Q: A tyrosine sits beside an aspartate in a loop of the target, a polyketide cyclase from Actinomycetes. What is being set against it?

A: A nanobody, numbered here sequentially along its chain. All structures and binding effects are inferred by computation, not observed.

Q: The target sequence is: MTVRRPFAVVARLLADPSRYSEWAIDYFTSPVAKVDVSTYRVSTPPGDRRFRVDADVDRGTFDLYLAPLDGPFSYPIPIRVLHNGEGADVIFTVTREPELSDEDWRLSLLSLENELNALKRLLES

The starting nanobody is: QVQLVESGGGSVQAGGSLRLSCAASGNVGTIHKMGWFRQGPGKEREGVASIVTVDGKAYYTDSVKGRFTISQDNAKNTIYLQMNSLKPEDTAMYFCAGRFISAMMLRGLGDSMYWGRGTQVTVSS

This is the structural model for those sequences.
């Protein structure tokens, strides 16, 4: 997804976990609460989650980790920001589960597209 | 948060008709499949009909094919179940359900069902 804002502006927003509920509106269904130095808490449709963002602003890399309240963090959801002229490209990498039907996979991408569009609107406002 | 509210249940003689409605409210953009389940006396909850909201594709369990029709009004975030040629075996509590599906979710962390409170359908002989 291309955003008509500089790389640094986009990277700085994605480095702040407290702001994720402003754009991840389908998955993050409450305000983000800080629970320790690097860990945050938020409500999601399947239940409350702990999360953290492992950010490198200069490289434009942001690894989002999620966990149930009483369980371990998952492997990351990679977010990447790339320079694109005077703007930036934001890339989310998601993996299709082998058992997921073509229909369910297609439907699963609609919420991601909505959230990416919300991120674009937030950044370009 | 998504809320599902059923209406249209009641009592009818065999051969009669009823129309169930389910209105969705809240963050409905996360719901891409909706449907009806039922639970008869002493039986487990079973799927009846479902609809993919983005394209209107409908699916039915074999016992209701040709008698029941699921439809939607996306402007009102509402699905309907038209039940014709009702039989005593159709007597059950009917539940509206919505499925949250997101590619941002990891296996085991990101699949969730929203449920209504149910509406009773009683078919007398």
């Amino acid at each position: 997804m291309t955003v008509r804002r500089p790389f640094a502006v986009v990277a700085r927003l994605l480095a702040d976990p407290s702001r994720y509920s402003e754009w991840a509106i389908d998955y993050f269904t409450s305000p983000v609460a800080k629970v320790d130095v690097s860990t945050y808490r938020v409500s999601t449709p399947p239940g409350d989650r702990r999360f953290r963002v492992d950010a490198d602003v200069d490289r434009g890399t942001f690894d989002l980790y999620l966990a149930p309240l009483d369980g371990p963090f998952s492997y990351p959801i990679p977010i990447r920001v790339l320079h694109n002229g005077e703007g930036a490209d934001v890339i989310f990498t998601v993996t299709r589960e082998p058992e997921l039907s073509d229909e369910d996979w297609r439907l699963s991408l609609l919420s991601l597209e909505n959230e990416l569009n919300a991120l674009k609107r937030l950044l370009e406002s | 948060q998504v809320q599902l509210v059923e209406s249209g249940g009641g009592s009818v003689q065999a051969g009669g008709s009823l129309r169930l409605s389910c209105a969705a409210s809240g963050n409905v953009g996360t719901i891409h499949k909706m449907g009806w389940f039922r639970q008869g006396p002493g039986k487990e909850r079973e799927g009846v009909a479902s609809i993919v909201t983005v394209d209107g594709k409908a699916y039915y369990t074999d016992s209701v094919k040709g008698r029941f029709t699921i439809s939607q009004d996306n402007a009102k975030n509402t699905i309907y179940l038209q039940m014709n040629s009702l039989k005593p075996e159709d007597t059950a509590m009917y539940f509206c359900a919505g499925r949250f599906i997101s590619a941002m979710m990891l296996r085991g962390l990101g699949d969730s069902m929203y449920w209504g409170r149910g509406t009773q359908v009683t078919v007398s002989s």

Substitutions are always in the binder. What happens with serine 102 to proline, in CDR3?

A: Ser102 only grazes target Ser108 and Ser111. The variant is a predicted loss against the start, with no reliable pose. Proline may restrict the loop's backbone unfavorably.

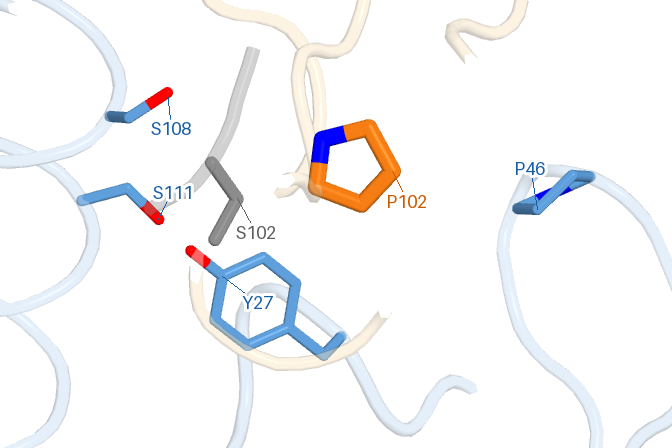
Serine 102 to proline near target Tyr27, Ser108 and Ser111, with the old side chain gray, the new orange and target residues blue. The close-ups each come from a single predicted structure, whose polar contacts are dashed; the text follows the consensus of the predictions, so the two can differ.

Q: And arginine 99 to threonine?

A: Arg99 forms a salt bridge with target Asp104. The variant is predicted to bind worse, and its placement is uncertain. Short, neutral threonine cannot replace that charge pair, which probably explains it.

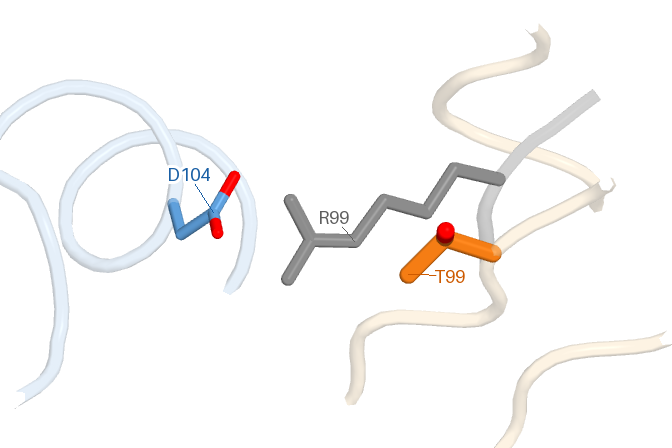
Arginine 99 to threonine near target Asp104.

Q: What about asparagine 27 to glycine, aspartate 55 to glycine, phenylalanine 100 to leucine and glycine 110 to proline?

A: Asn27 has no lasting contact, Asp55 pairs with target Arg106, Phe100 rests against target Asp26, Tyr27 and Pro45, and Gly110 brushes target Pro46. The result is a large predicted loss, without a dependable pose. Charge, ring packing and backbone freedom change together, so the cause is unresolved.

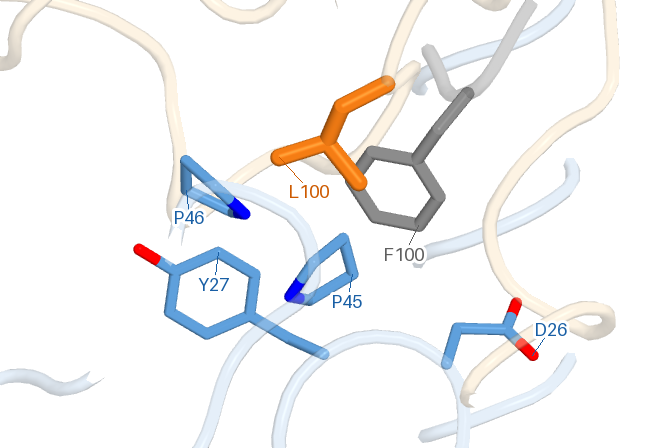
Phenylalanine 100 to leucine near target Asp26, Tyr27, Pro45 and Pro46.

Q: Glycine 29 to asparagine with isoleucine 101 to leucine?

A: Gly29 makes no consistent contact, while Ile101 lies against Leu107 and Ser108 of the target helix. This variant is more likely to bind, by the model, and becomes the running best. Leu101 also reaches target Asp104 and makes a backbone hydrogen bond with target Ser111, while Asn29 skims target Asp26. Either substitution could be responsible.

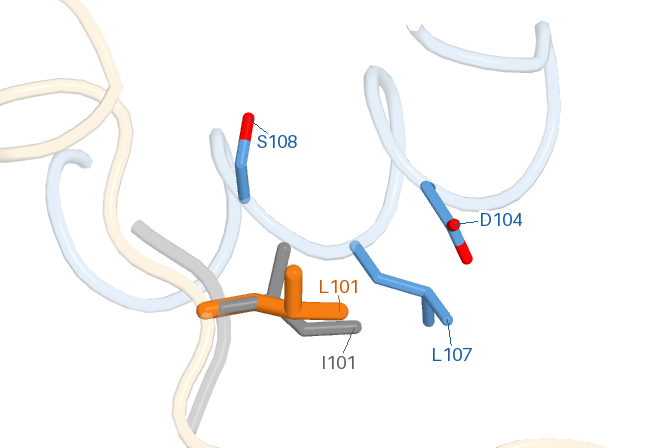
Isoleucine 101 to leucine near target Asp104, Leu107 and Ser108.

Q: Threonine 30 to histidine with arginine 107 to leucine?

A: Thr30 touches target Asp26. Arg107 meets target Tyr75 and hydrogen-bonds to Thr95 and, through backbone, Glu97. The pair is a predicted loss, with no trustworthy pose. Leucine lacks arginine's polar tip, though histidine might also crowd its neighbors.

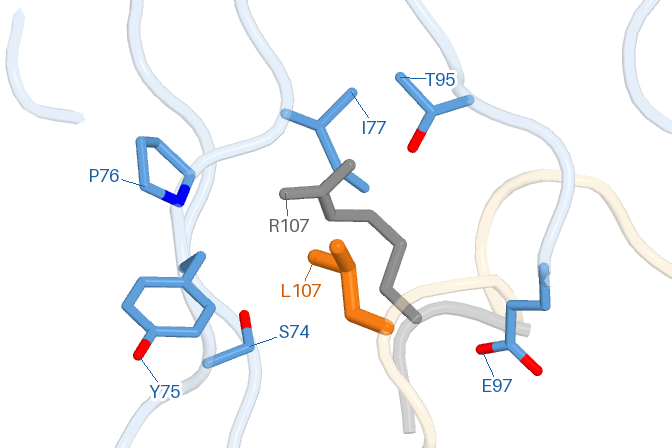
Arginine 107 to leucine near target Tyr75, Thr95 and Glu97.

Q: Threonine 30 to glycine, histidine 32 to arginine and leucine 109 to tyrosine?

A: Thr30 still touches target Asp26, His32 contacts target Leu107, Leu110 and Ser111, and Leu109 meets target Leu66 and Arg49. The variant is predicted to bind better and is the new running best. Arg32 keeps the helix contacts and adds a salt bridge to target Asp26, which Gly30 now barely reaches. Tyr109 hydrogen-bonds to the target backbone at Leu66, Pro72 and Ser74. The new charge pair plausibly helps, but is not isolated.

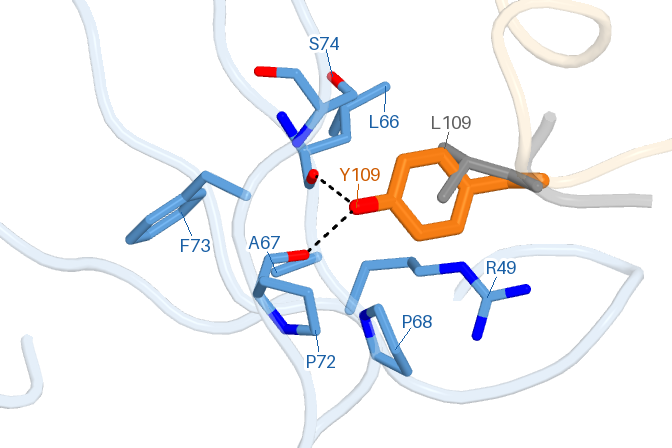
Leucine 109 to tyrosine near target Arg49, Leu66, Pro72 and Ser74.

Q: What if that position then goes from tyrosine 109 to glutamine?

A: Besides those hydrogen bonds, Tyr109 leans on the target from Leu66 to Pro68. Replacing it brings a predicted gain, which is carried forward. Gln109 hydrogen-bonds to target Arg49 instead, and binder Tyr114 loses its bond to target Pro45. The contacts don't explain this gain, and more of them need not mean a better design.

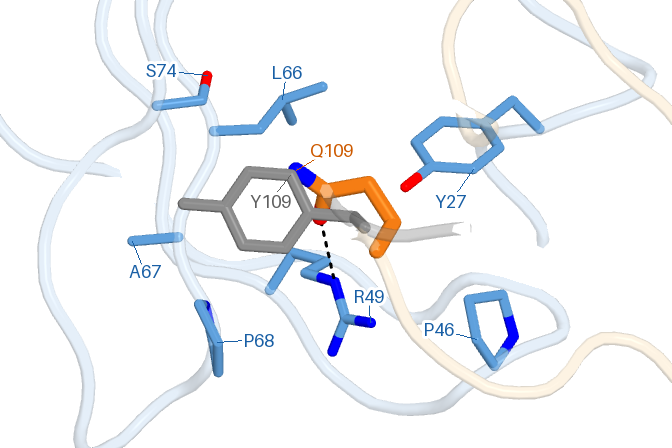
Tyrosine 109 to glutamine near target Arg49, Leu66 and Ser74.

Q: Glycine 108 to aspartate?

A: Gly108 just grazes target Glu97. The variant is less likely to bind, by the model, although Asp108 forms a salt bridge with target Arg49 and binder Tyr114 regains its bond. In this version of the loop, losing glycine's flexibility may cost more than the bridge returns.

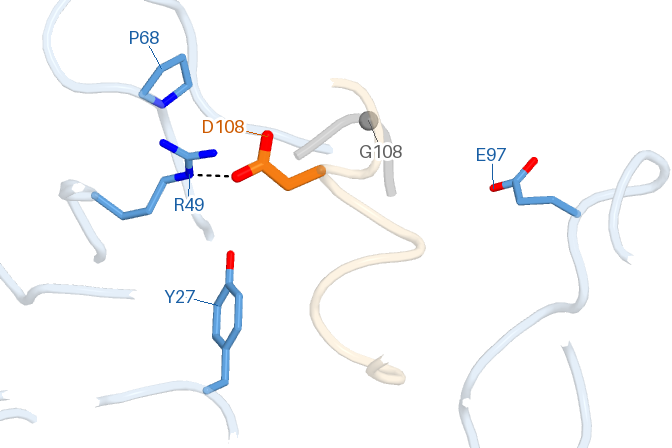
Glycine 108 to aspartate near target Arg49 and Glu97.

Q: And methionine 105 to leucine together with glycine 108 to aspartate?

A: Met105 sits against target Tyr27 and Pro46, and Gly108 still skims target Glu97. This is a predicted loss. Leu105 keeps those partners and Asp108 engages target Tyr27 and Arg49, but binder Gln109 loses its bond to Arg49, and binder Leu101 and Met104 each give up some helix contact. Those losses may outweigh the additions.

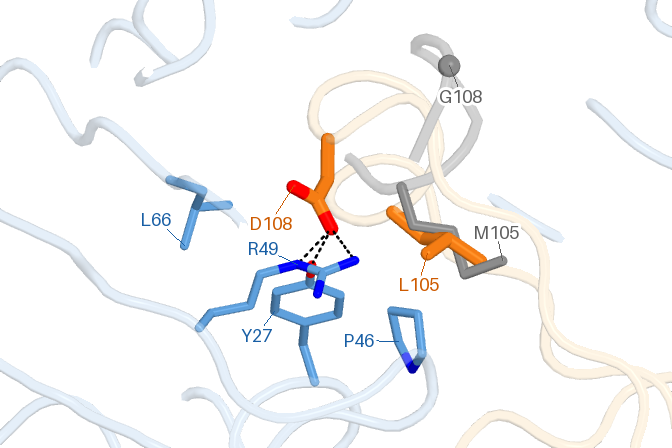
Glycine 108 to aspartate and methionine 105 to leucine near target Tyr27, Pro46 and Arg49, with the old binder overlaid on the new pose.

Q: Leucine 101 to isoleucine, serine 102 to threonine and leucine 106 to isoleucine?

A: Leu101 lies along the target helix, Ser102 hardly meets it, and Leu106 touches target Leu100. The trio is predicted to bind better and becomes the running best. Ile101 keeps target Leu107 and Ser108, Thr102 settles against target Asp26 and Tyr27, and Ile106 adds target Ser108. All three branch close to the backbone and may steady the loop, though none earns individual credit.

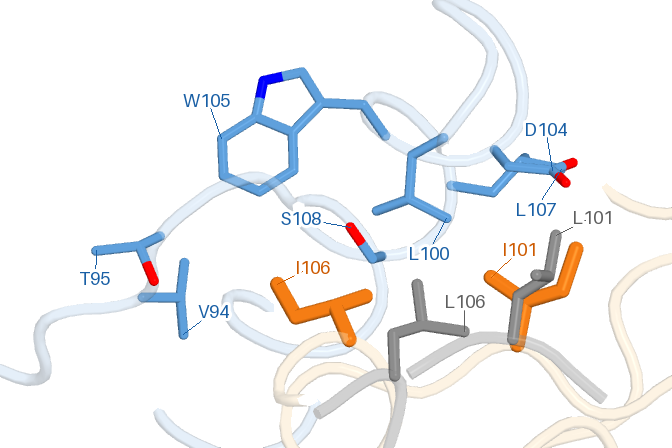
Leucine 101 to isoleucine and leucine 106 to isoleucine near target Leu100, Leu107 and Ser108.

Q: Phenylalanine 100 to tryptophan?

A: Phe100 rests on target Pro45. With tryptophan, the design is predicted to bind worse. The contact survives, but binder Met104 loses target Phe28 and Phe92, and binder Met105 loses target Tyr27. The larger ring seems to displace its neighbors.

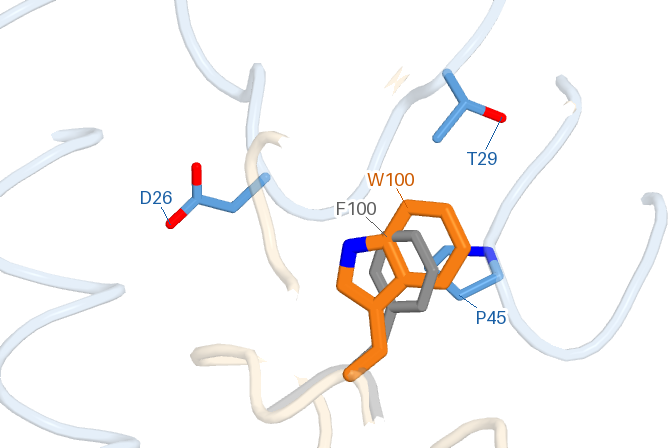
Phenylalanine 100 to tryptophan near target Asp26, Thr29 and Pro45.

Q: Tyrosine 59 to phenylalanine, methionine 104 to valine and arginine 107 to tyrosine?

A: Tyr59 hydrogen-bonds to target Glu103. Met104 nestles among target Tyr27, Phe28, Ile77 and Phe92, and Arg107 contacts target Tyr75 through Ile77. Together they give a predicted loss. Phe59 lacks the bonding hydroxyl and Val104 retains only target Tyr27. Tyr107 finds target Ile77, Phe92 and Val94, apparently without compensating.

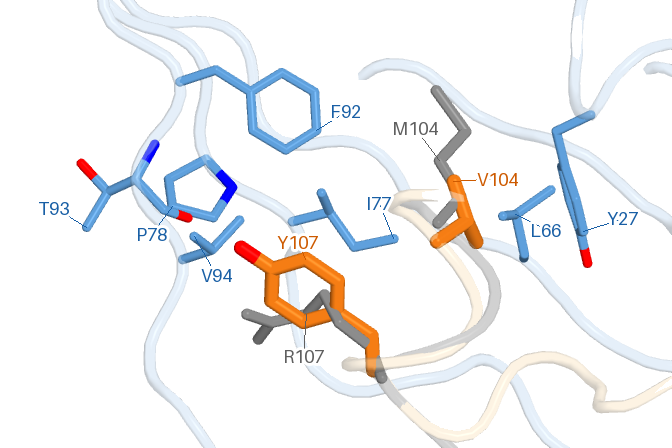
Arginine 107 to tyrosine and methionine 104 to valine near target Tyr27, Ile77, Phe92 and Val94.

Q: Aspartate 55 to tyrosine, in CDR2?

A: Asp55 has its salt bridge with target Arg106. Predicted binding is about unchanged, so the running best stays. Tyr55 hydrogen-bonds to target Glu103 and touches Leu107, seemingly an even trade.

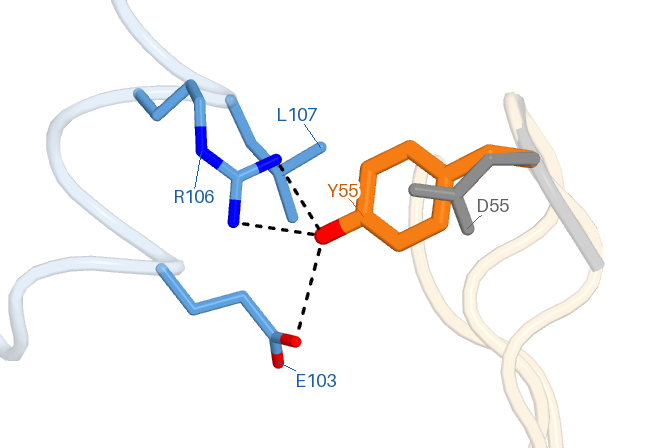
Aspartate 55 to tyrosine near target Glu103, Arg106 and Leu107.

Q: Tyrosine 59 to histidine, methionine 104 to tyrosine and tyrosine 114 to methionine?

A: Tyr59 bonds to target Glu103, Met104 fills its hydrophobic pocket, and Tyr114 touches target Pro45 and bonds to its backbone. The variant is less likely to bind, by the model. Tyr104 reaches further, to target Leu64 and Glu115, but His59 and Met114 hold no stable contacts. The loss may therefore arise outside the pocket.

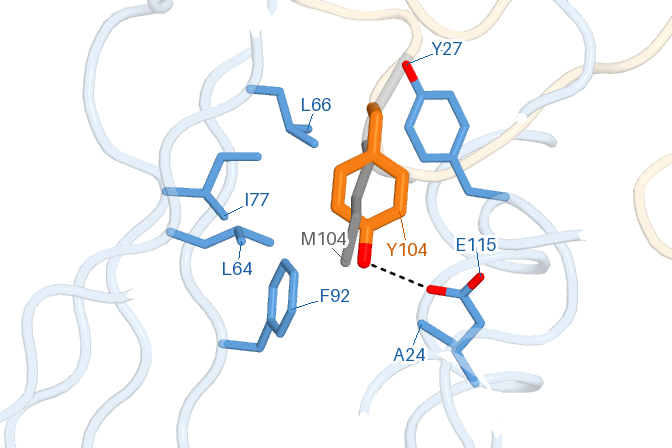
Methionine 104 to tyrosine near target Tyr27, Leu64, Ile77, Phe92 and Glu115.

Q: Methionine 105 to leucine, glycine 108 to aspartate, aspartate 111 to glutamate and serine 112 to alanine?

A: Met105 contacts target Tyr27, Pro45 and Pro46, and Gly108 has a backbone bond with target Glu97. Asp111 brushes target Pro46, and Ser112 touches Pro45. This set is a predicted gain and becomes the running best. Leu105 keeps target Tyr27 and Pro46, Asp108 bonds to target Tyr27 and bridges to Arg49, and binder Arg107 gains a salt bridge with target Glu97. Glu111 and Ala112 only skim the prolines. Leu105 and Asp108 were a predicted loss earlier, so their value appears to depend on the surrounding loop, which has changed since.

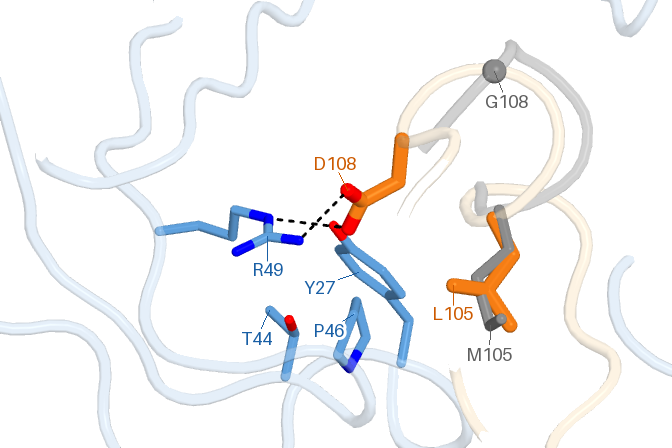
Glycine 108 to aspartate and methionine 105 to leucine near target Tyr27, Pro46 and Arg49, with the old binder overlaid on the new pose.

Q: Asparagine 27 to tyrosine, aspartate 108 to leucine and glutamate 111 to isoleucine?

A: Asn27 touches target Thr29, Asp108 holds target Tyr27 and Arg49, and Glu111 grazes the target prolines. The variant is predicted to bind worse. Binder Tyr27 bonds to the target backbone at Ile25 and Phe28, while Leu108 and Ile111 meet target Leu100. Losing Asp108's polar contacts may contribute, as may binder Met104 leaving target Phe28.

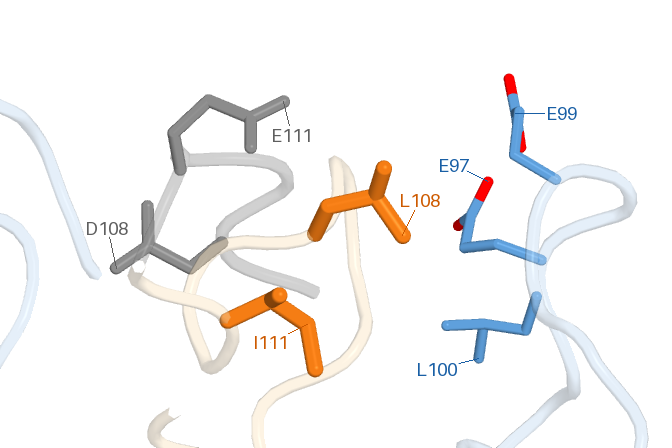
Aspartate 108 to leucine and glutamate 111 to isoleucine near target Glu97 and Leu100, with the old binder overlaid on the new pose.

Q: Which design is best overall?

A: The variant that brings in Leu105, Asp108, Glu111 and Ala112. It also carries Asn29, Gly30, Arg32, Thr102, Ile106 and Gln109, with Ile101 restored. It has a confidently modelled interface and is predicted to bind far better than the start.

Its sequence is: QVQLVESGGGSVQAGGSLRLSCAASGNVNGIRKMGWFRQGPGKEREGVASIVTVDGKAYYTDSVKGRFTISQDNAKNTIYLQMNSLKPEDTAMYFCAGRFITAMLIRDQGEAMYWGRGTQVTVSS

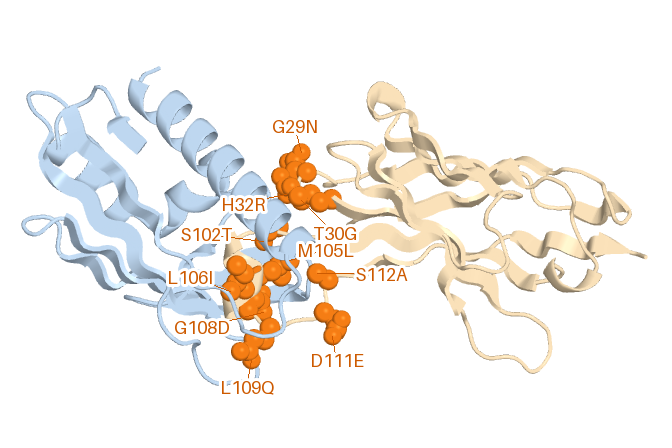
The whole final complex, target pale blue and binder pale orange, with side chains that differ from the start as orange spheres.

Q: What does this target want from a binder?

A: The predictions favor a hydrophobic CDR3 center bordered by matched charges. Binder Met104 sits among target Tyr27, Phe28, Ile77 and Phe92, with Phe100 on target Pro45, Leu105 against target Tyr27, and Ile101 and Ile106 along the helix side.

Around them, positive binder residues meet target acids: Arg32 with Asp26, Lys33 with Glu103 and Asp104, Arg99 with Asp104, and Arg107 with Glu97. Binder Tyr59 and Tyr114 supply hydrogen bonds, and position 55 accepts aspartate or tyrosine. Asp108 suits target Arg49, but is favored only alongside other loop changes.

The predictions argue against proline at binder position 102, threonine at 99 and tryptophan at 100, and prefer glutamine to tyrosine at 109. Replacing Tyr59, Met104 or Arg107 also looks unfavorable, though those substitutions appear only in combinations.